The binder covers a largely helical surface of an HPt domain-containing protein from Bdellovibrio bacteriovorus. This surface runs from an exposed loop along a helix bearing both nonpolar and acidic side chains, and takes in part of a neighbouring helix.

Target sequence: MTKTEEKIRRLCPEVVASGLDPVFLSQMLDTRFLGNFSLFSAAADIFLYEYAEELEELQNLIENLDRKKAFAAAHKIKGAISNFHRPDVAETARILEIHTDDWSHEQLKAQFAVLQVQIQEFAFELKILMRSFEEIQDLP

Starting sequence of the 63-residue minibinder: MDIIKKALERQLGFVRSLGKESRNKALTLVKDAWQDYAKQAGLSKEEIKFIQDRLDEVKKMLN

Computed backbone of the complex, before any changes:
Amino acid sequence: MTKTEEKIRRLCPEVVASGLDPVFLSQMLDTRFLGNFSLFSAAADIFLYEYAEELEELQNLIENLDRKKAFAAAHKIKGAISNFHRPDVAETARILEIHTDDWSHEQLKAQFAVLQVQIQEFAFELKILMRSFEEIQDLP
Amino acid sequence: MDIIKKALERQLGFVRSLGKESRNKALTLVKDAWQDYAKQAGLSKEEIKFIQDRLDEVKKMLN
């Protein structure tokens, strides 16, 4: 058990009670955020501030079939997700990104619907994590 | 220094990808978090200076 995992299990009961995986979370913190909860919380806060607007923009671009701008918007969302070691969500965004030019309108809308659900679930998880980690960031 | 540089640049890349109004809020969050990390981790004077100089440089570029 890493120091980060041990700290999460000991100090963040809400995280475990919510069904989030302390092993996975510790790996994300250690590889992306230097094992530091404040660095994670800054990135999470930025994501939570922006994600709804970015999803709305991508949705509108797909609805209008603006393929070039949809490519750029999907790429931006993929980049934002990549900060958090969520290969599942990042892959959904990547597939949408690489097919903006050759998928039908209906295929793009279907992929976006999957991405939207995944990002909404991820945002909910980030809110739990930020609340939990804020209280313990300075503790041993 | 290499791990610190990599992590900092990843977050600054995130900040630069944002629209103008969001950049200032995001940069403040990143600056505060990195100052907190520097205290918690007991970084060297050289490491602290690198972080501070880079944050100031990006703030100037985004303003």

All structures and shifts in binding described here are computed, and none has been checked by experiment. The binder meets the target with its first two helices and the loop between them. Each step alters the baseline, meaning the best design so far, and is judged against it; a change is carried forward only if it improves on that design.

The first change, F14A, is expected to reduce affinity sharply. Phe14, on the binder's first helix, nestles among target residues Ala43, Ile46, Phe47, Ala80 and Asn83. With alanine there, no reliable complex is predicted, probably because a methyl group leaves this mostly nonpolar pocket unfilled.

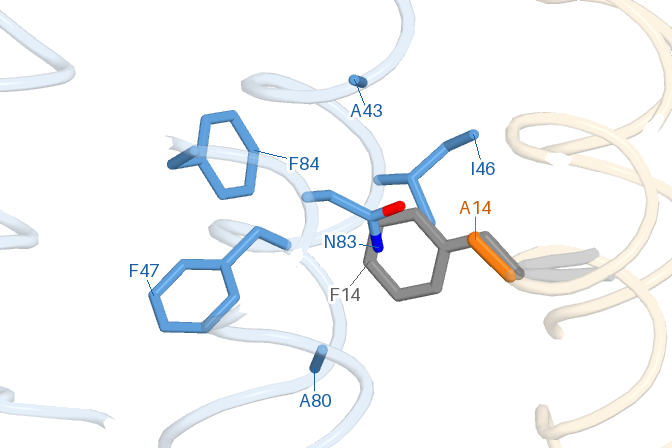
F14A is shown with the old side chain in gray, the new one in orange, and target residues including Ile46, Phe47 and Ala80 in blue. These views use one predicted model apiece and draw its polar contacts as dashes; only those that persist from model to model count as bonds in the text.

The double change G13R/Y37K underperforms badly in silico. Binder Gly13 has no consistent partner, whereas Tyr37, on the second helix, lies against the target's Leu34, Asn36 and Leu39. The variant cannot be placed with confidence. Trading an aromatic ring for a charge beside two leucines is a plausible cause, but the new arginine may also contribute.

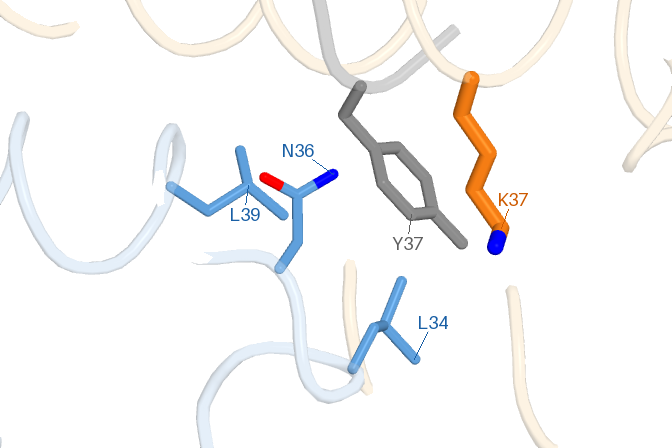
Y37K is shown beside target Leu34, Asn36 and Leu39.

With R10A, predicted affinity holds about level. Arg10, on the binder's first helix, hydrogen-bonds to the backbone of target Arg32 but also sits near that residue's positive charge. Alanine only grazes target Asn83, so the lost bond and the relieved repulsion may roughly cancel.

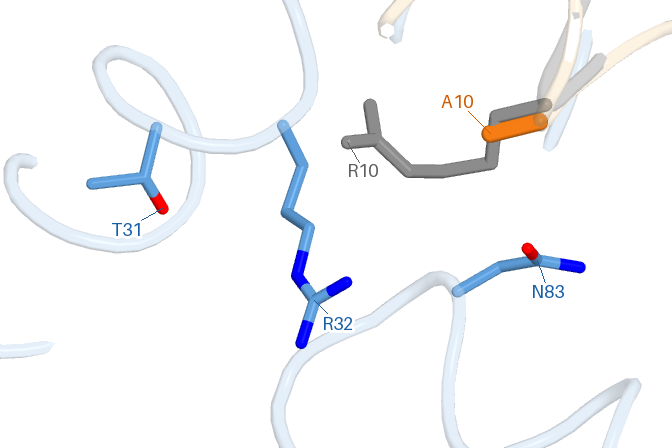
R10A appears with target Thr31, Arg32 and Asn83.

F14Y is expected to enhance affinity and enters the baseline. Tyrosine keeps the ring against target Ile46, Phe47, Ala80 and Asn83, although the contact with Ala43 lapses, as do those of binder Lys25 with target Tyr49 and binder Leu29 with target Asp45. The hydroxyl may suit a polar edge of the pocket, but the contacts do not explain the gain.

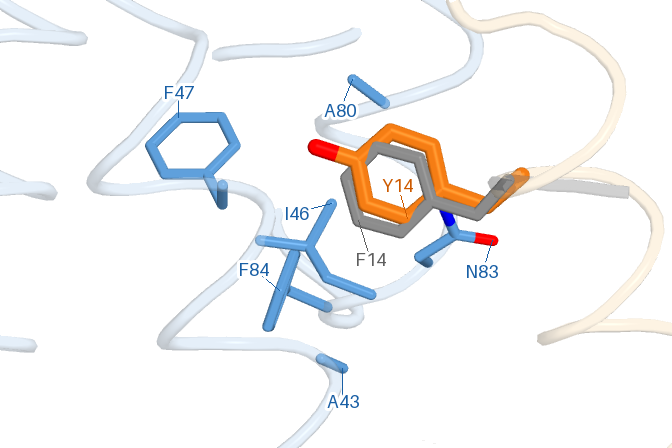
F14Y is drawn among target Ala43, Ile46, Phe47, Ala80 and Asn83.

Predicted affinity falls steeply with L18Q. Leu18, in the binder's loop, rests against target Glu50, and the glutamine variant finds no convincing bound arrangement. Leucine may be covering the nonpolar stem of the glutamate, a task for which a polar amide is poorly suited.

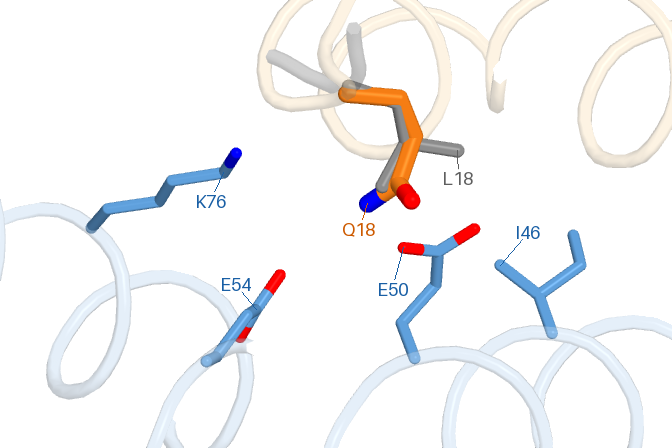
L18Q is shown near target Ile46, Glu50, Glu54 and Lys76.

Q11E/S17K, a pair on the first helix, is expected to reduce affinity greatly. Binder Gln11 hydrogen-bonds to the backbone of target Leu39, and binder Ser17 skims target Lys76; the variant yields no dependable model of the complex. Glutamate cannot donate a hydrogen bond as glutamine can, and lysine would bring like charges together, so either change could be responsible.

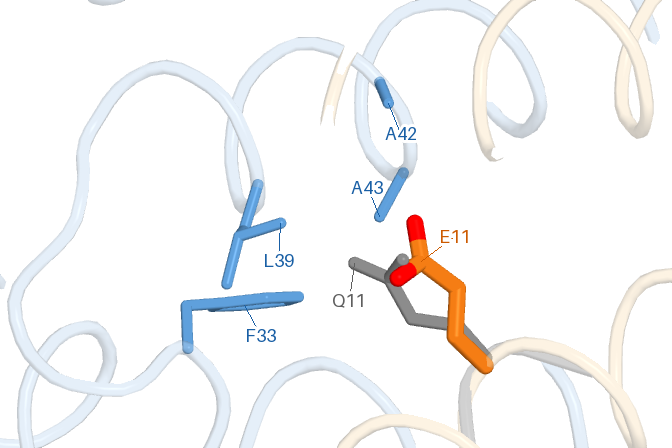
Q11E appears beside target Phe33, Leu39, Ala42 and Ala43.

Q11N performs much like the baseline in silico. The shorter amide gives up the backbone bond and only brushes target Phe33, Leu39 and Ala43. Meanwhile binder Tyr14 gains contact with target Phe84, and binder Lys25 with target Tyr49, which may compensate. Gln11 stays.

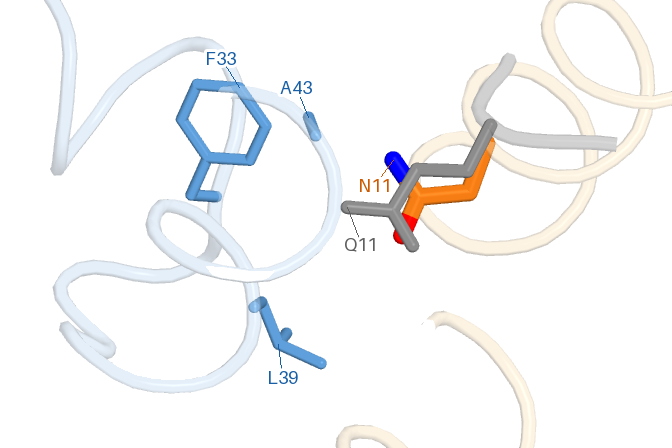
Q11N is drawn with target Phe33, Leu39 and Ala43.

Y14S brings a large fall in predicted affinity. The ring that lay against target Ile46, Phe47, Ala80 and Asn83 is gone, and the binder's placement becomes uncertain. A hydroxyl on a short side chain is apparently no substitute for aromatic bulk.

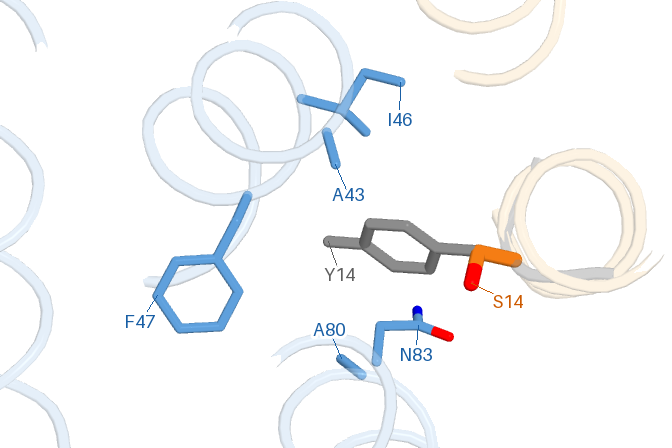
Y14S is shown among target Ile46, Phe47, Ala80 and Asn83.

K25R outperforms the baseline in silico and is kept. On the binder's second helix, Lys25 scarcely reaches target Tyr49. Arginine lies against that ring and forms a salt bridge with target Asp45, which also regains its contact with binder Leu29. The long side chain and flat, charged guanidinium group seem able to serve an aromatic and an acidic neighbour at once.

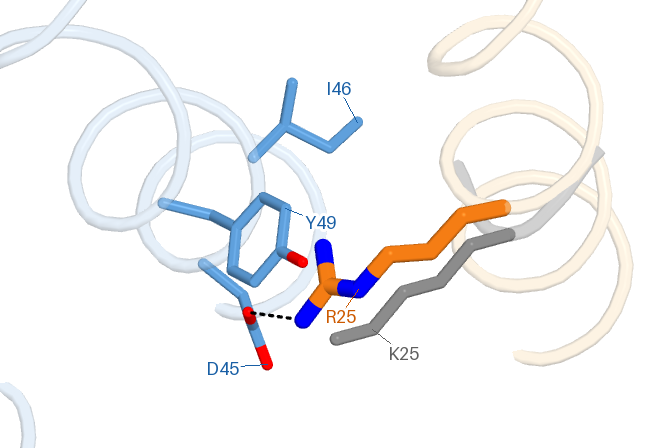
K25R appears with target Asp45, Ile46 and Tyr49.

With I3E, predicted affinity rises markedly, giving a new baseline. Ile3, near the start of the binder's first helix, leans on target Leu34. Glutamate hardly touches it, and binder Asp36 also loses its hydrogen bond to target Ser38, so the contacts do not account for the gain. One possibility is that the negative charge stabilizes the helix, as acidic residues often do near an amino terminus.

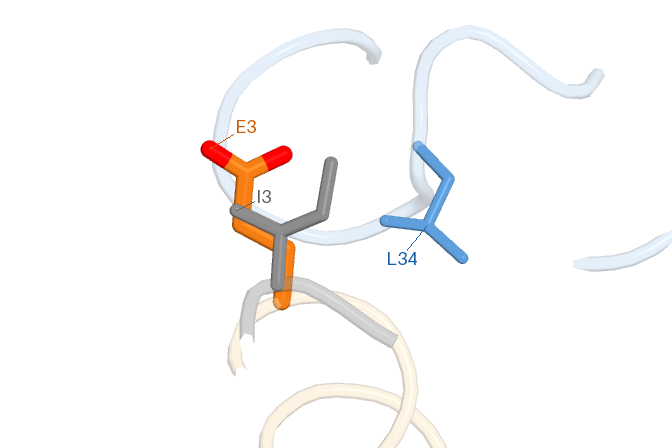
I3E is shown next to target Leu34.

The reversal Y14F leaves predicted affinity about where it is. In this baseline, Tyr14 hydrogen-bonds to the backbone of target Phe47. Phenylalanine loses that bond, keeps the ring contacts and adds target Ala43, while binder Gln40 gains a hydrogen bond to target Asn36. Tyrosine is retained, though its earlier advantage appears to depend on the surrounding sequence.

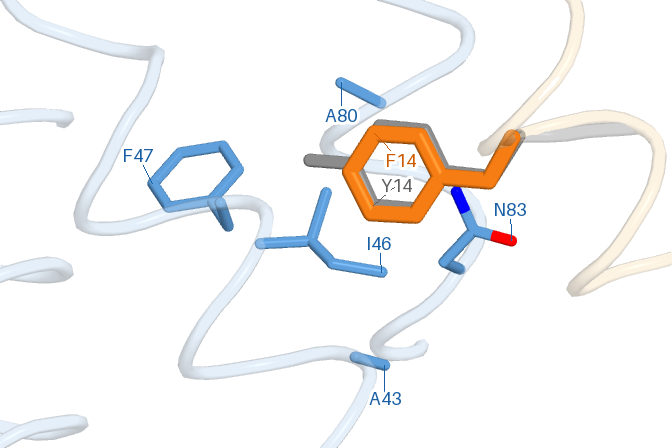
Y14F is drawn among target Ala43, Ile46, Phe47, Ala80 and Asn83.

E3D/G19K is expected to enhance affinity, and both changes are carried forward. Aspartate, like glutamate, makes only glancing contact with target Leu34. In the binder's loop, Gly19 just brushes target Lys76, whereas lysine reaches target Glu53 to form a salt bridge. That pairing is an attractive explanation, but neither change is tested alone.

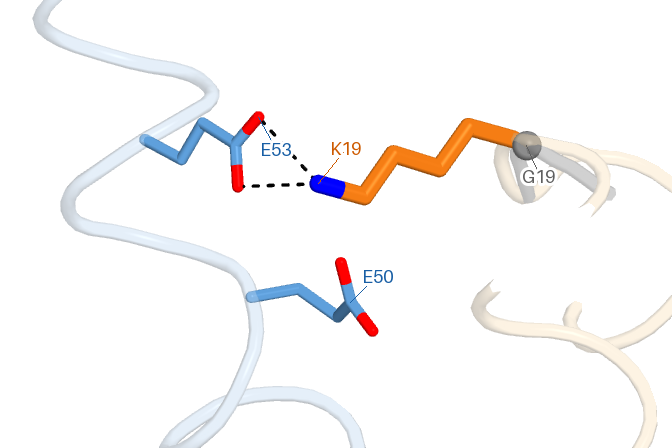
G19K is shown with target Glu50 and Glu53.

D36Q makes no appreciable difference in silico. Asp36, on the binder's second helix, is only in marginal contact with target Ser38, and glutamine makes a hydrogen bond to it. Such a bond may be worth little where water can satisfy both partners, and the change is set aside.

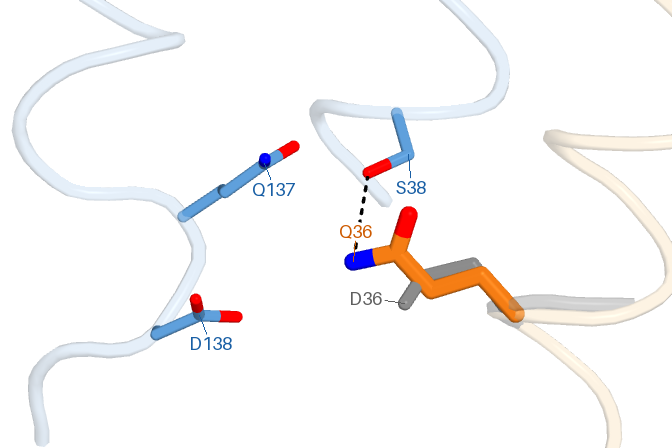
D36Q appears near target Ser38, Gln137 and Asp138.

After Q11I, predicted affinity is essentially unchanged. The hydrogen bond to the backbone of target Leu39 gives way to nonpolar contact with target Ala43. Together with the asparagine result, this suggests that the bond is replaceable, although the baseline keeps Gln11.

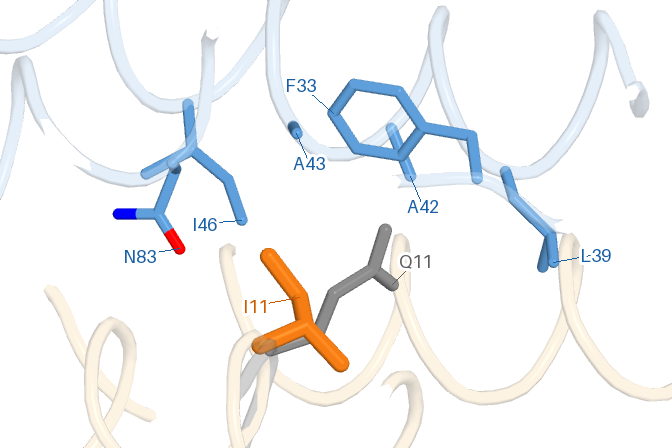
Q11I is drawn beside target Leu39, Ala42, Ala43 and Ile46.

I4V/Y14S underperforms by a wide margin in silico. Binder Ile4 only grazes target Leu34, while binder Tyr14 fills the pocket and bonds to the backbone of target Phe47. No trustworthy complex emerges for the variant. Since Y14S alone was already very damaging, it probably explains the loss, and the effect of valine remains unknown.

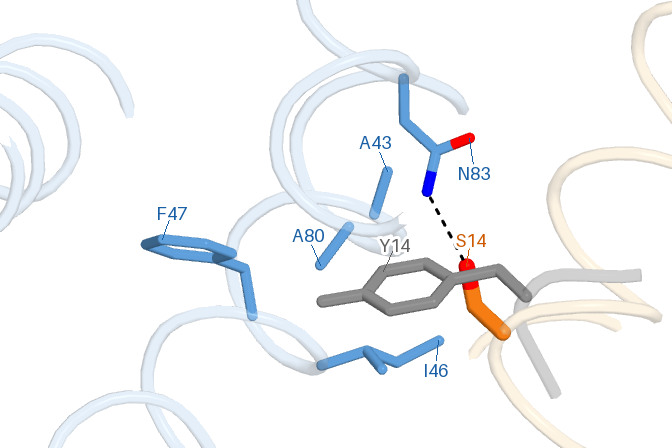
Y14S appears with target Ala43, Ile46, Phe47, Ala80 and Asn83.

Predicted affinity falls with Y14I. Isoleucine still meets target Ile46 and Asn83 but loses Phe47 and Ala80, and a new backbone hydrogen bond from binder Ser17 to target Lys76 does not make up the difference. The penalty is milder than for alanine or serine, consistent with a branched side chain partly filling a space suited to a ring.

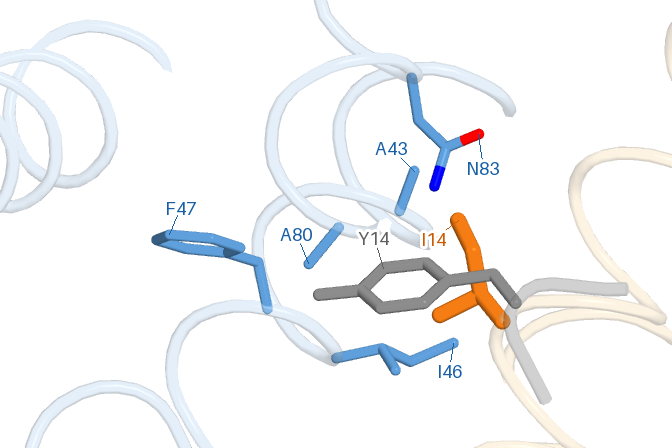
Y14I is shown among target Ile46, Phe47, Ala80 and Asn83.

D3P roughly matches the baseline in silico and is not adopted. Both residues barely reach target Leu34. Proline is uncharged but often fits the first turn of a helix, so this position may respond more to how the helix begins than to charge itself.

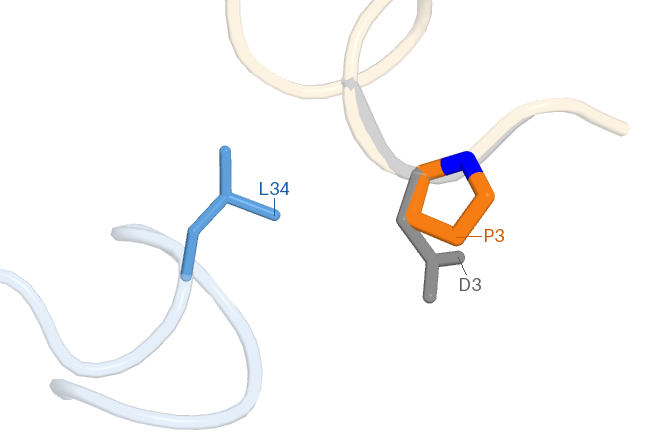
D3P is drawn next to target Leu34.

A33Y is expected to reduce affinity severely. Ala33, on the binder's second helix, sits snugly against target Ser38 and Leu39, and with tyrosine there is no well-defined bound position. The large ring probably has no room and pushes the helices apart.

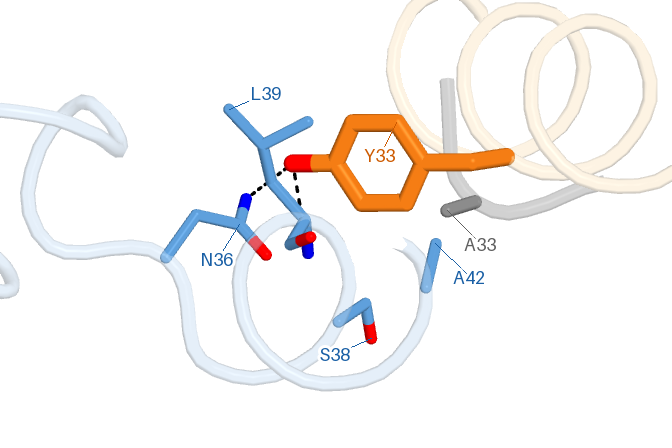
A33Y appears with target Asn36, Ser38, Leu39 and Ala42.

The charge reversal R25E underperforms in silico. Arginine's salt bridge to target Asp45 and its contact with target Tyr49 disappear, glutamate finds no lasting partner, and binder Leu29 also parts from Asp45. Repulsion between the two carboxylates is a likely contributor, so Arg25 remains.

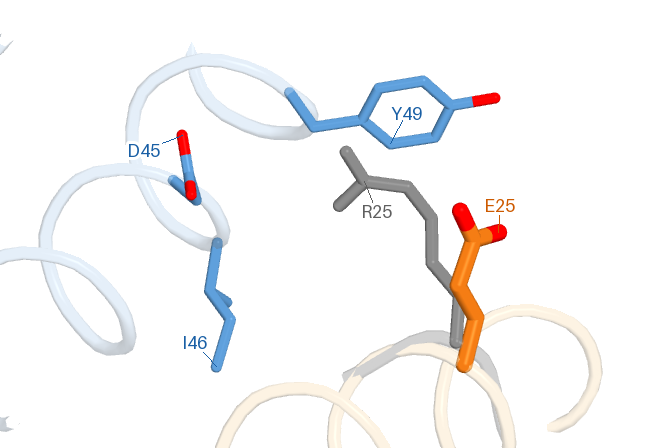
R25E is shown beside target Asp45, Ile46 and Tyr49.

The best design overall carries I3D/F14Y/G19K/K25R. It far outperforms the starting design in silico, and its interface is predicted with confidence.

Final sequence: MDDIKKALERQLGYVRSLKKESRNRALTLVKDAWQDYAKQAGLSKEEIKFIQDRLDEVKKMLN

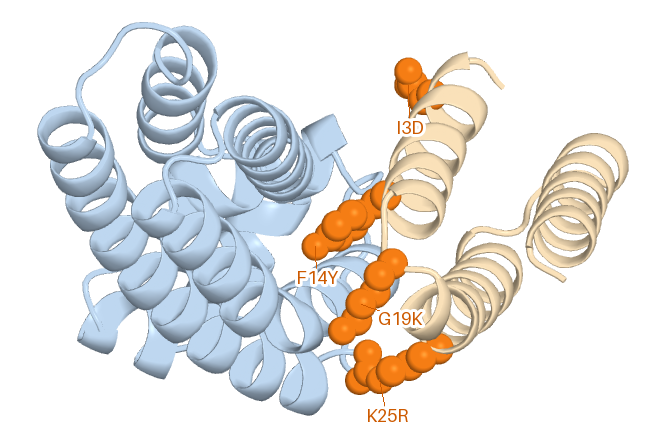
The whole final complex shows the target in pale blue and the binder in pale orange, with side chains that differ from the start as orange spheres.

Against this target, the predictions favor an aromatic ring at binder position 14, either tyrosine or phenylalanine, seated among target Ile46, Phe47, Ala80 and Asn83. They also favor a nonpolar leucine at binder position 18, beside target Ile46 and Glu50, and a small residue at binder position 33, against target Ser38 and Leu39. Binder Trp34 and Tyr37 cover target Leu34 and Leu39, although neither is tested alone.

Along the target's acidic edge, the preferred partners are positive: arginine at binder position 25 for target Asp45 and Tyr49, and probably lysine at binder position 19 for target Glu53. Binder position 3 fares well with an acidic residue or proline and needs little target contact, while positions 10, 11 and 36 tolerate the single changes tried. The predictions disfavor a small or aliphatic side chain at 14, a polar amide at 18, bulk at 33 and a negative charge at 25, as well as the combinations G13R/Y37K and Q11E/S17K.